The binder covers a mixed surface on a bacterial Rieske domain-containing protein: a helix near the N-terminus that exposes leucine and isoleucine side chains, and neighbouring loops rich in arginine and glycine. The structures and outcomes described here are all computational predictions, untested by experiment.

Target sequence: MSLTGCELSKQLIGICETRVPQDPESWKLSNNMIEIDLNRVPELSQAGNAIRLENDSLPVRVLVVHGIDNNYHAFKNRCTHYSGGRRIDPVPGKPLIRCCSIGKATFDYEGKVISGPAEKELTKYPVEIKESKLFISLQR

Starting binder sequence: GRDAFLDEMLALAEALLAEYQALYARGKSAVDPEELRARIEKLNDAIQHKDEVAEADESVPVTPSQMARRLRFHNAQEGLDALFAKVMQ

This is the structural model for those sequences.
Amino acid sequence: MSLTGCELSKQLIGICETRVPQDPESWKLSNNMIEIDLNRVPELSQAGNAIRLENDSLPVRVLVVHGIDNNYHAFKNRCTHYSGGRRIDPVPGKPLIRCCSIGKATFDYEGKVISGPAEKELTKYPVEIKESKLFISLQR
Amino acid sequence: GRDAFLDEMLALAEALLAEYQALYARGKSAVDPEELRARIEKLNDAIQHKDEVAEADESVPVTPSQMARRLRFHNAQEGLDALFAKVMQ
């Protein structure tokens, strides 16, 4: 209930920091598989960074995280708590994902609930790296 | 900028809340829960996209007036979520 210093952030109104790639041609969807050309996504090059994947042709929003564990993780970009379909962000410096809301539902890199109001885990998609490409398998 | 962005989004959020409060006052069955959920989701999606277009600079301190509008927007969001929960009971 308190309106302390934490009320100054974009999190108060539900805005996430993660952005789509600057190069819209850096990724594509075919046959329920997202393919990302990592050479064209410098935004994802450092551990801890993330990108959003969304456009009119993609049936779900996807968050792709280059984890602080140096592994790539992909999630349905939808917090499981809120009826309003809030997006999620990586937590800087920690192996955690957090809903962009005051309630701050928090999940680990496996999508399991760590804290906050969520009761269901995130949907996590399988990720494979081959050469300089990242492949994300969407669930049918 | 930040002021225009906040004024636009606040007007949308408060109008949506008022619309559904009026519907709910006529009776729970006057509210289509799937439609309300979709409208809430659209509002939350719009604020994300408009912020990206406006490129609001978080390094500039939020003024008291801007903070008050952010709080009003948040309260409208909480009101919509609470209303949806009531409809789904």
């Amino acid at each position: 209930m308190s309106l302390t210093g934490c009320e100054l952030s974009k999190q108060l109104i539900g805005i996430c920091e993660t952005r789509v790639p600057q190069d819209p041609e850096s990724w594509k969807l075919s046959n329920n598989m997202i393919e990302i050309d990592l050479n064209r996504v410098p935004e994802l090059s450092q551990a801890g960074n993330a990108i959003r994947l969304e456009n009119d042709s993609l049936p779900v929003r996807v968050l792709v995280v280059h984890g602080i564990d140096n592994n790539y993780h992909a999630f349905k970009n939808r917090c499981t708590h809120y009826s309003g379909g809030r997006r999620i962000d990586p937590v800087p410096g920690k192996p955690l994902i957090r809903c962009c809301s005051i309630g701050k539902a928090t999940f680990d890199y496996e999508g399991k609930v760590i804290s906050g109001p969520a009761e269901k885990e995130l949907t996590k998609y399988p990720v494979e790296i081959k050469e300089s490409k990242l492949f994300i398998s969407l669930q049918r | 900028g930040r002021d225009a962005f906040l004024d636009e989004m606040l007007a949308l959020a408060e109008a949506l809340l008022a619309e559904y409060q009026a519907l709910y006052a006529r009776g729970k069955s006057a509210v289509d829960p799937e439609e309300l959920r979709a409208r809430i989701e659209k509002l939350n999606d719009a604020i994300q996209h408009k912020d990206e277009v406006a490129e609001a600079d978080e390094s500039v301190p939020v003024t008291p007036s801007q903070m008050a509008r952010r709080l009003r927007f948040h309260n409208a969001q909480e009101g919509l979520d609470a209303l949806f929960a009531k409809v789904m009971q």

This 89-residue minibinder meets the target mainly through helices 2 and 3. Each candidate is made from, and ranked against, the best design so far, called the reference. The starting binder is the first reference.

H74K replaces the binder's His74, which extends from helix 3 to touch target Leu12 and Ile102 and hydrogen-bond to the Leu12 backbone. Grafting this edit onto the reference loosens its predicted grip on the target. The candidate cannot be placed with confidence, so its contacts are unknown. A flexible lysine probably cannot reproduce the ring's combination of packing and hydrogen bonding.

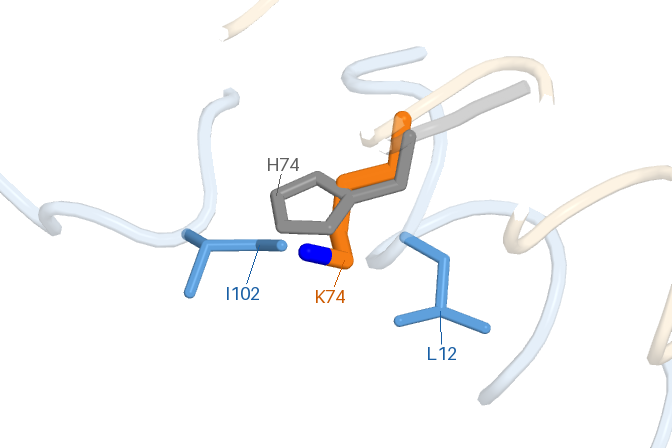
H74K beside target Leu12 and Ile102, with the old side chain in gray, the new one in orange and target residues in blue. Throughout, dashed lines are the polar contacts of just the one model drawn; the discussion ignores those that don't recur across predictions.

D45E lengthens the binder's Asp45, a helix 2 residue that forms salt bridges with target Arg61 and Arg87. For this candidate, the computed strength of binding shrinks sharply. No reliable bound arrangement emerges. Since the charge is conserved, the likely problem is geometric: an extra methylene may push the carboxylate out of register with the two arginines.

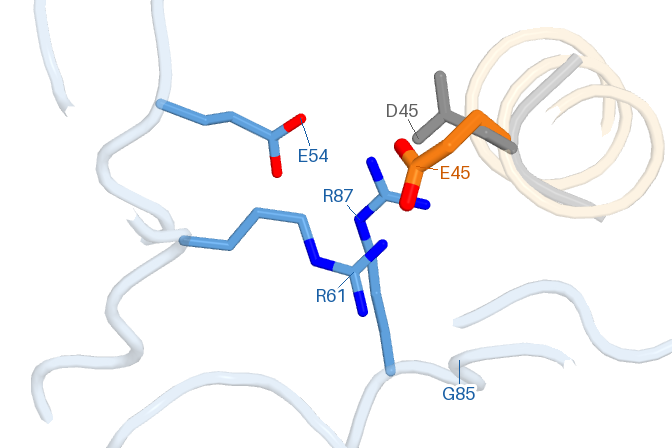
D45E laid onto the reference's pose, with target Glu54, Arg61, Gly85 and Arg87.

R37D and R70V are made together. The binder's Arg37, on helix 2, lies near the like charge of target Arg78, while its Arg70, on helix 3, rests against target Ile13. The binder carrying both edits outperforms the reference in predicted binding and takes its place. Asp37 forms a salt bridge with target Arg78 and a hydrogen bond to the Gly84 backbone, and Val70 sits against target Ser9, Leu12 and Ile13. Relief of repulsion and compact nonpolar packing are both plausible contributors, but this comparison cannot separate them.

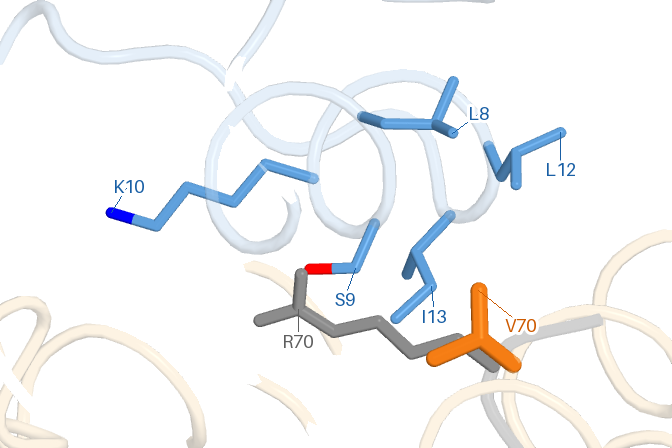
R70V with target Leu8, Ser9, Lys10, Leu12 and Ile13.

E55R reverses the charge of Glu55, a binder loop residue that only grazes target Arg19. Engineered into the reference, the edit roughly preserves modelled binding, and it is not carried forward. Arg55 brings a positive charge close to Arg19, but a loop side chain at the rim may have enough freedom and solvent exposure to make this tolerable.

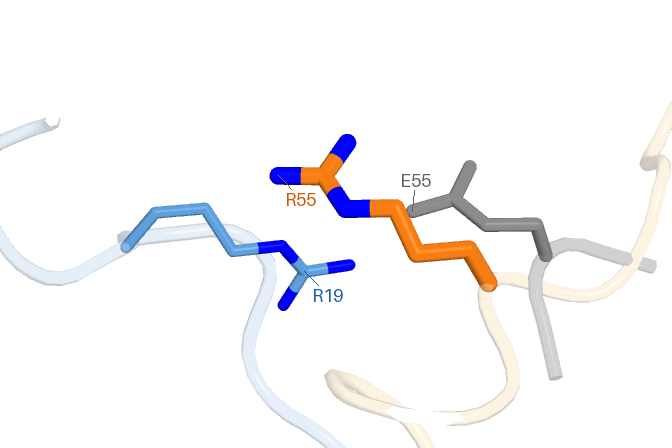
E55R beside target Arg19.

F73I alters helix 3, where the binder's Phe73 lies against target Ile13. In this candidate, predicted recognition of the target is far better, and it becomes the reference. Ile73 keeps the Ile13 contact. Binder Phe5 and Ile47 now also reach that residue, although Val70 no longer does, and binder Gln48 gains contact with target Ile15. The smaller side chain seems to let its neighbours close around the two target isoleucines.

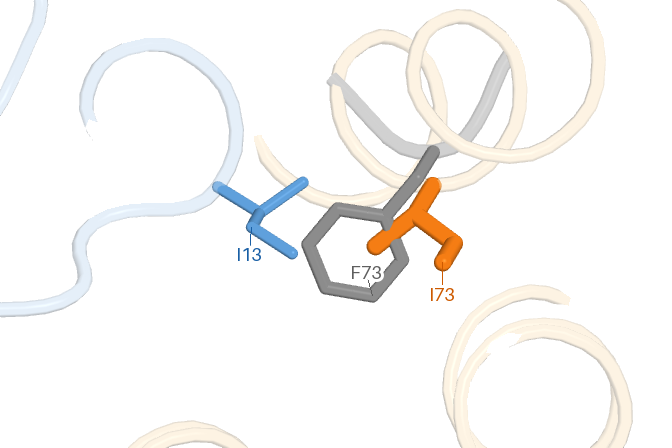
F73I beside target Ile13.

I40M changes the binder's Ile40, which touches target Ser83 and Gly84 from helix 2. The candidate shows better computed binding and is adopted as the reference. Met40 lies against Gly84, binder Glu41 adds packing against target Arg61, and binder Asp81 takes over from Phe84 in touching target Ser83. Glycine leaves the backbone exposed, and a long, unbranched methionine may conform to such a surface more readily than isoleucine.

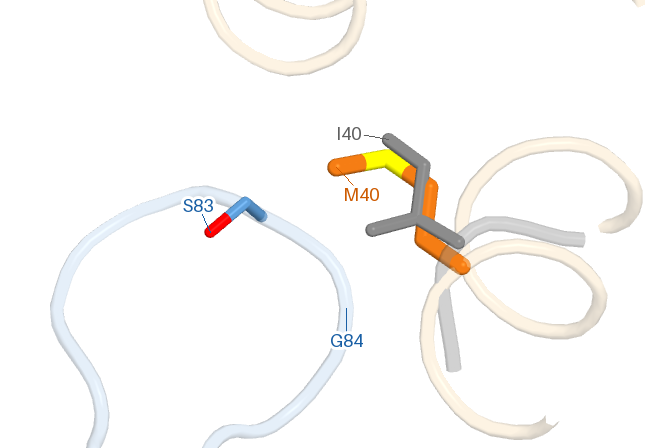
I40M with target Ser83 and Gly84.

F5K puts lysine on helix 1 in place of the binder's Phe5, which contacts target Ile13. Introducing it into the reference weakens the expected hold on the target. Lys5 finds no lasting partner. The hydrogen bond from binder His49 to target Glu54 is also lost, as is the contact of binder Asp81 with target Ser83. A charged side chain is probably a poor cover for the nonpolar Ile13, and Phe5 stays.

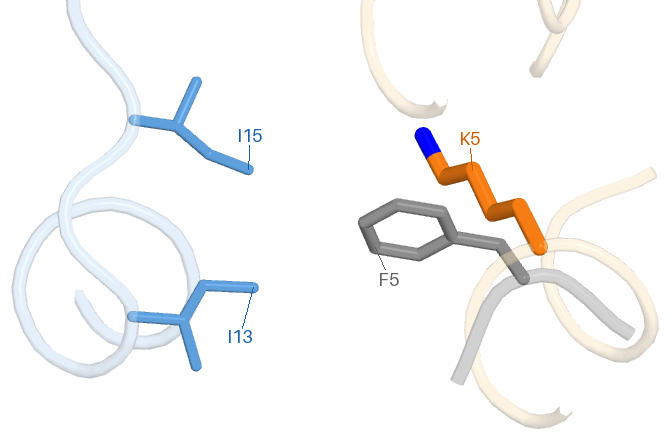
F5K with target Ile13 and Ile15.

H49D replaces the binder's His49, the helix 2 residue that hydrogen-bonds to target Glu54. For this candidate, predicted binding strength falls steeply. Asp49 gains a salt bridge with target Arg52 but sits close to the negative charge of Glu54. Exchanging a hydrogen bond for repulsion apparently outweighs the new ion pair, even on a surface with so many arginines.

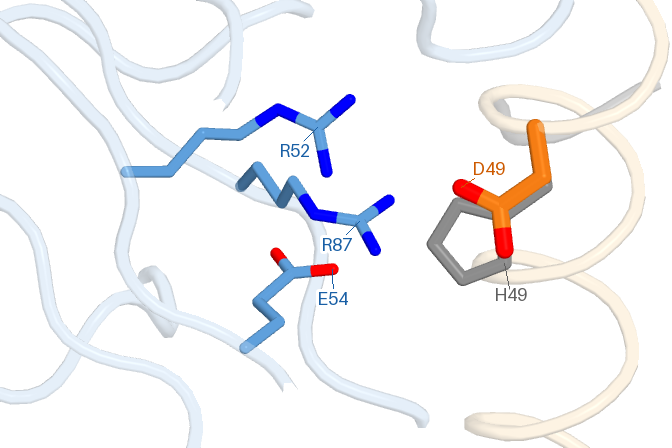
H49D with target Arg52, Glu54 and Arg87.

Q48L changes the adjacent binder residue, Gln48, which nestles among target Ile15, Cys16, Arg52 and Arg87 and hydrogen-bonds to the Cys16 backbone. The binder carrying this edit falls far short of the reference in modelled binding. Leu48 still touches Ile15 and both arginines but loses Cys16. Leucine has no polar group to offer the backbone, so the missing hydrogen bond is the likeliest cause.

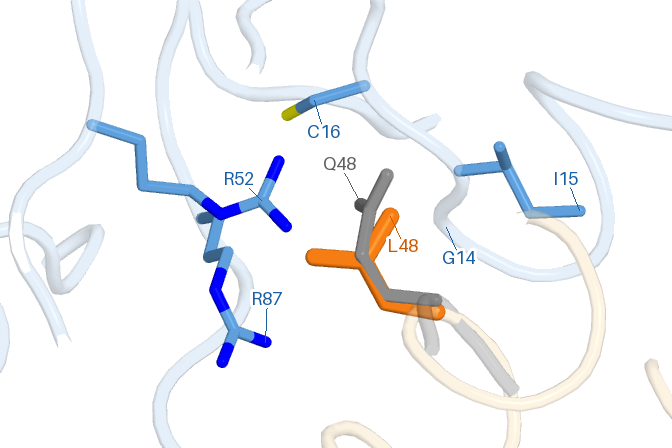
Q48L with target Gly14, Ile15, Cys16, Arg52 and Arg87.

F84L removes the ring of the binder's Phe84, which leans on target Tyr82 near the end of helix 3. Built into the reference, the edit leaves predicted binding about the same and is not retained. Leu84 has no persistent target contact. Elsewhere, binder Glu41 gains contact with target Gly85, and binder Glu58 approaches the like charge of target Glu17. The aromatic contact at this edge appears to contribute little.

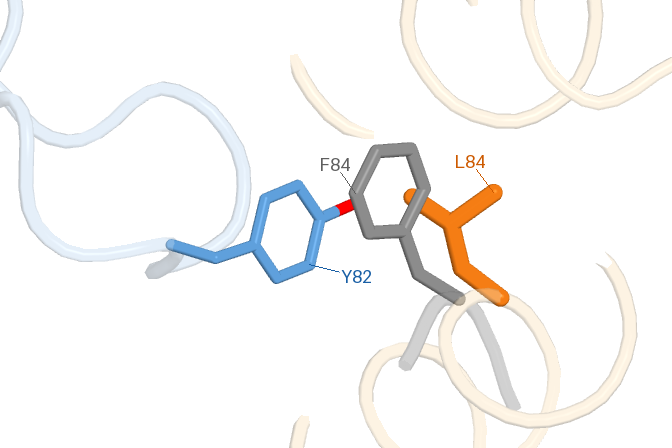
F84L beside target Tyr82.

M40A and A85V together alter the binder's Met40, which covers target Gly84, and its helix 3 residue Ala85, which touches target Tyr82. In this candidate, computed recognition of the target is poorer. Ala40 scarcely reaches Gly84, and Val85 holds no stable contact. Binder Glu41 loses its salt bridge with target Arg61, while target Arg86 trades a hydrogen bond with binder Gln77 for a salt bridge with binder Asp81. Lost packing at either edited position could be responsible, and neither edit is kept.

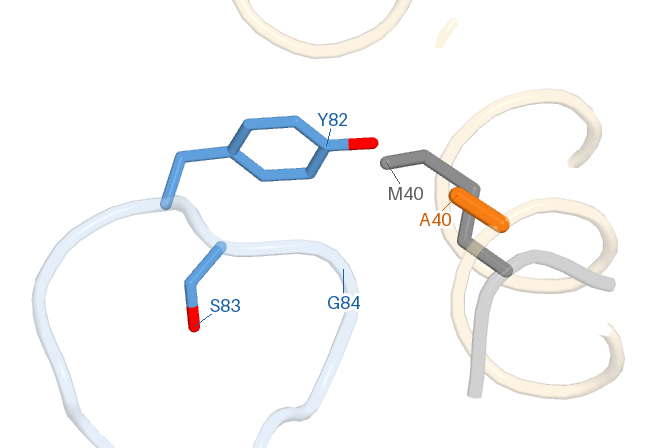
M40A with target Tyr82, Ser83 and Gly84.

I73F returns phenylalanine to the position where the binder's Ile73 meets target Ile13. The candidate shows much poorer predicted binding. Phe73 still touches Ile13, and binder Val70 regains that contact, but binder Phe5 and Ile47 lose it, and binder Gln48 parts from target Ile15. This mirrors the changes seen with F73I and supports the inference that the bulky ring keeps neighbouring side chains off the patch.

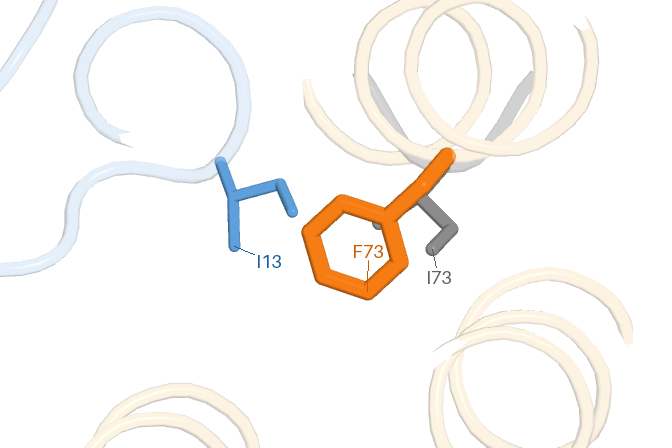
I73F beside target Ile13.

V70Y enlarges the binder's Val70, which in the reference lies against target Ser9 and Leu12. Grafting the edit onto the reference loosens its modelled grip. Tyr70 touches target Ser9 and Ile13 but not Leu12. Binder Gln77 loses its hydrogen bond to target Arg86, although binder Asp51 gains a salt bridge with target Lys10. A large side chain may fit less well than valine where the binder and target helices meet.

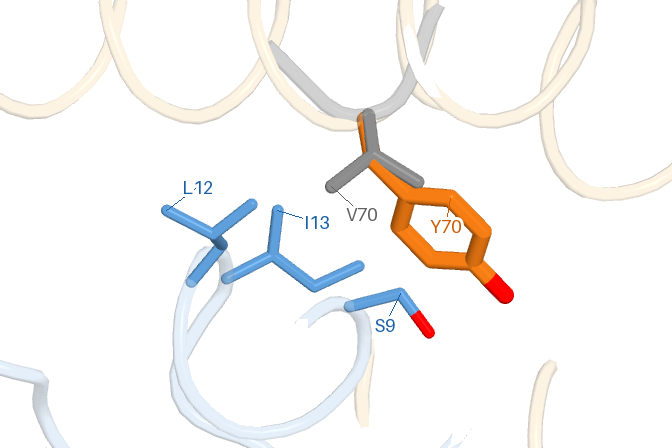
V70Y with target Ser9, Leu12 and Ile13.

H74Y and F84D are combined on helix 3. In the reference, binder His74 touches target Leu12 and hydrogen-bonds to its backbone, while binder Phe84 contacts target Tyr82. For this candidate, the expected strength of binding drops greatly. Its placement on the target is too uncertain to assign contacts. The earlier H74K result makes loss of the histidine a reasonable suspect, but an effect of the new charge at position 84 cannot be excluded.

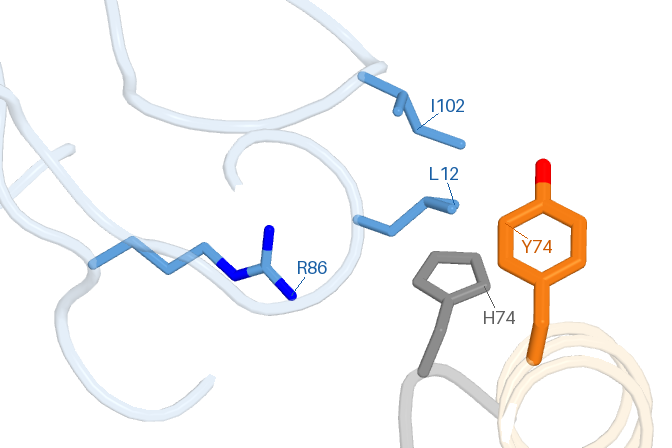
H74Y laid onto the reference's pose, with target Leu12, Arg86 and Ile102.

M40L exchanges the binder's Met40, lying over target Gly84, for a nonpolar residue of similar size. The binder carrying this edit underperforms the reference in predicted binding. Leu40 still touches Gly84, but the contact with target Ser83 passes from binder Asp81 back to Phe84, as it was with Ile40. Both branched residues rank below methionine, which suggests that reach and flexibility matter here beyond hydrophobicity alone.

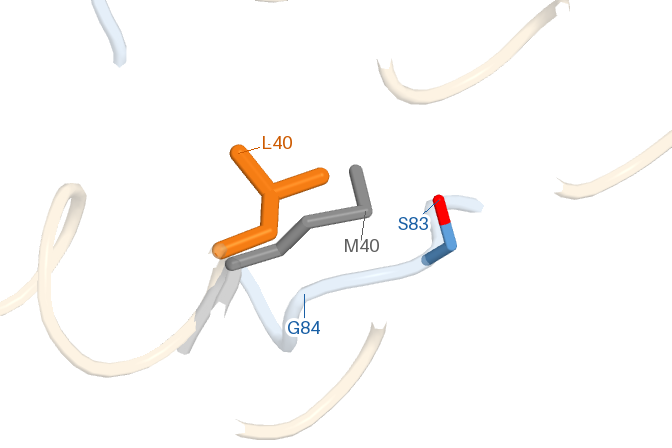
M40L with target Ser83 and Gly84.

D37A removes the carboxylate through which the binder's Asp37 pairs with target Arg78. Engineered into the reference, the edit roughly preserves computed binding, and Asp37 is kept. Ala37 only brushes target Ser83 and Gly84, while binder Gln77 gains a backbone hydrogen bond with target Tyr82. The salt bridge thus seems dispensable. The earlier gain from R37D with R70V may owe more to removing Arg37, to introducing Val70, or to both.

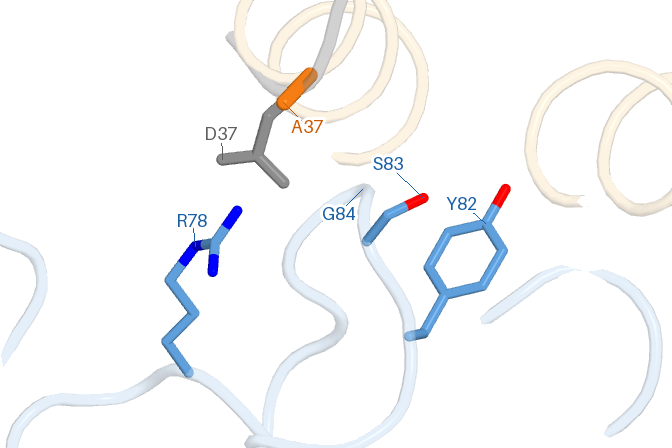
D37A with target Arg78, Tyr82, Ser83 and Gly84.

The highest-ranked design of the series carries R37D, I40M, R70V and F73I. Its interface is modelled with confidence, and its predicted binding is far better than that of the starting binder.

Final binder sequence: GRDAFLDEMLALAEALLAEYQALYARGKSAVDPEELDARMEKLNDAIQHKDEVAEADESVPVTPSQMARVLRIHNAQEGLDALFAKVMQ

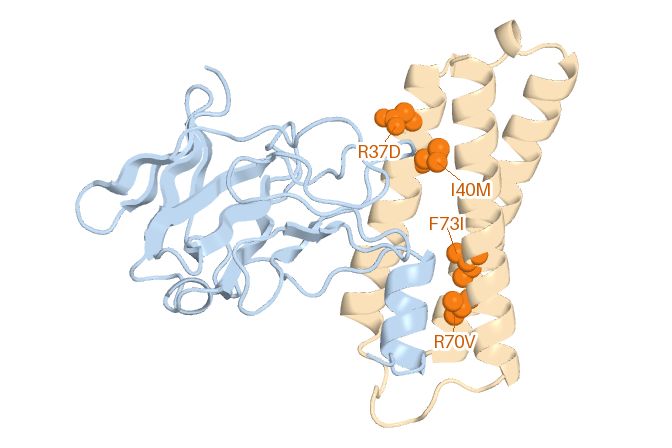
The whole final complex, with the target in pale blue, the binder in pale orange and the side chains that differ from the start as orange spheres.

On the target's nonpolar patch of Leu12, Ile13 and Ile15, the predictions favor close packing shared among several binder residues. Compact aliphatic side chains suit binder positions 73 and 70, where isoleucine and valine outrank the aromatic residues tried, and Phe5 and Ile47 complete the cover. Beside this patch, the preferred binder residues both pack and hydrogen-bond to the target backbone: Gln48 at target Cys16 and His74 at target Leu12.

Along the target's charged loops, the predictions favor a short acid at binder position 45 to pair with target Arg61 and Arg87, histidine at 49 facing target Glu54, and a flexible methionine at 40 over target Gly84. Binder positions 37, 55 and 84 are more permissive, accepting alanine, arginine and leucine, respectively. The changes to avoid in the binder are aromatic bulk at 70 or 73, lysine at 5, branching at 40, a longer acid at 45, a negative charge at 49, and replacement of the side chains at 48 and 74 that bond to the target backbone.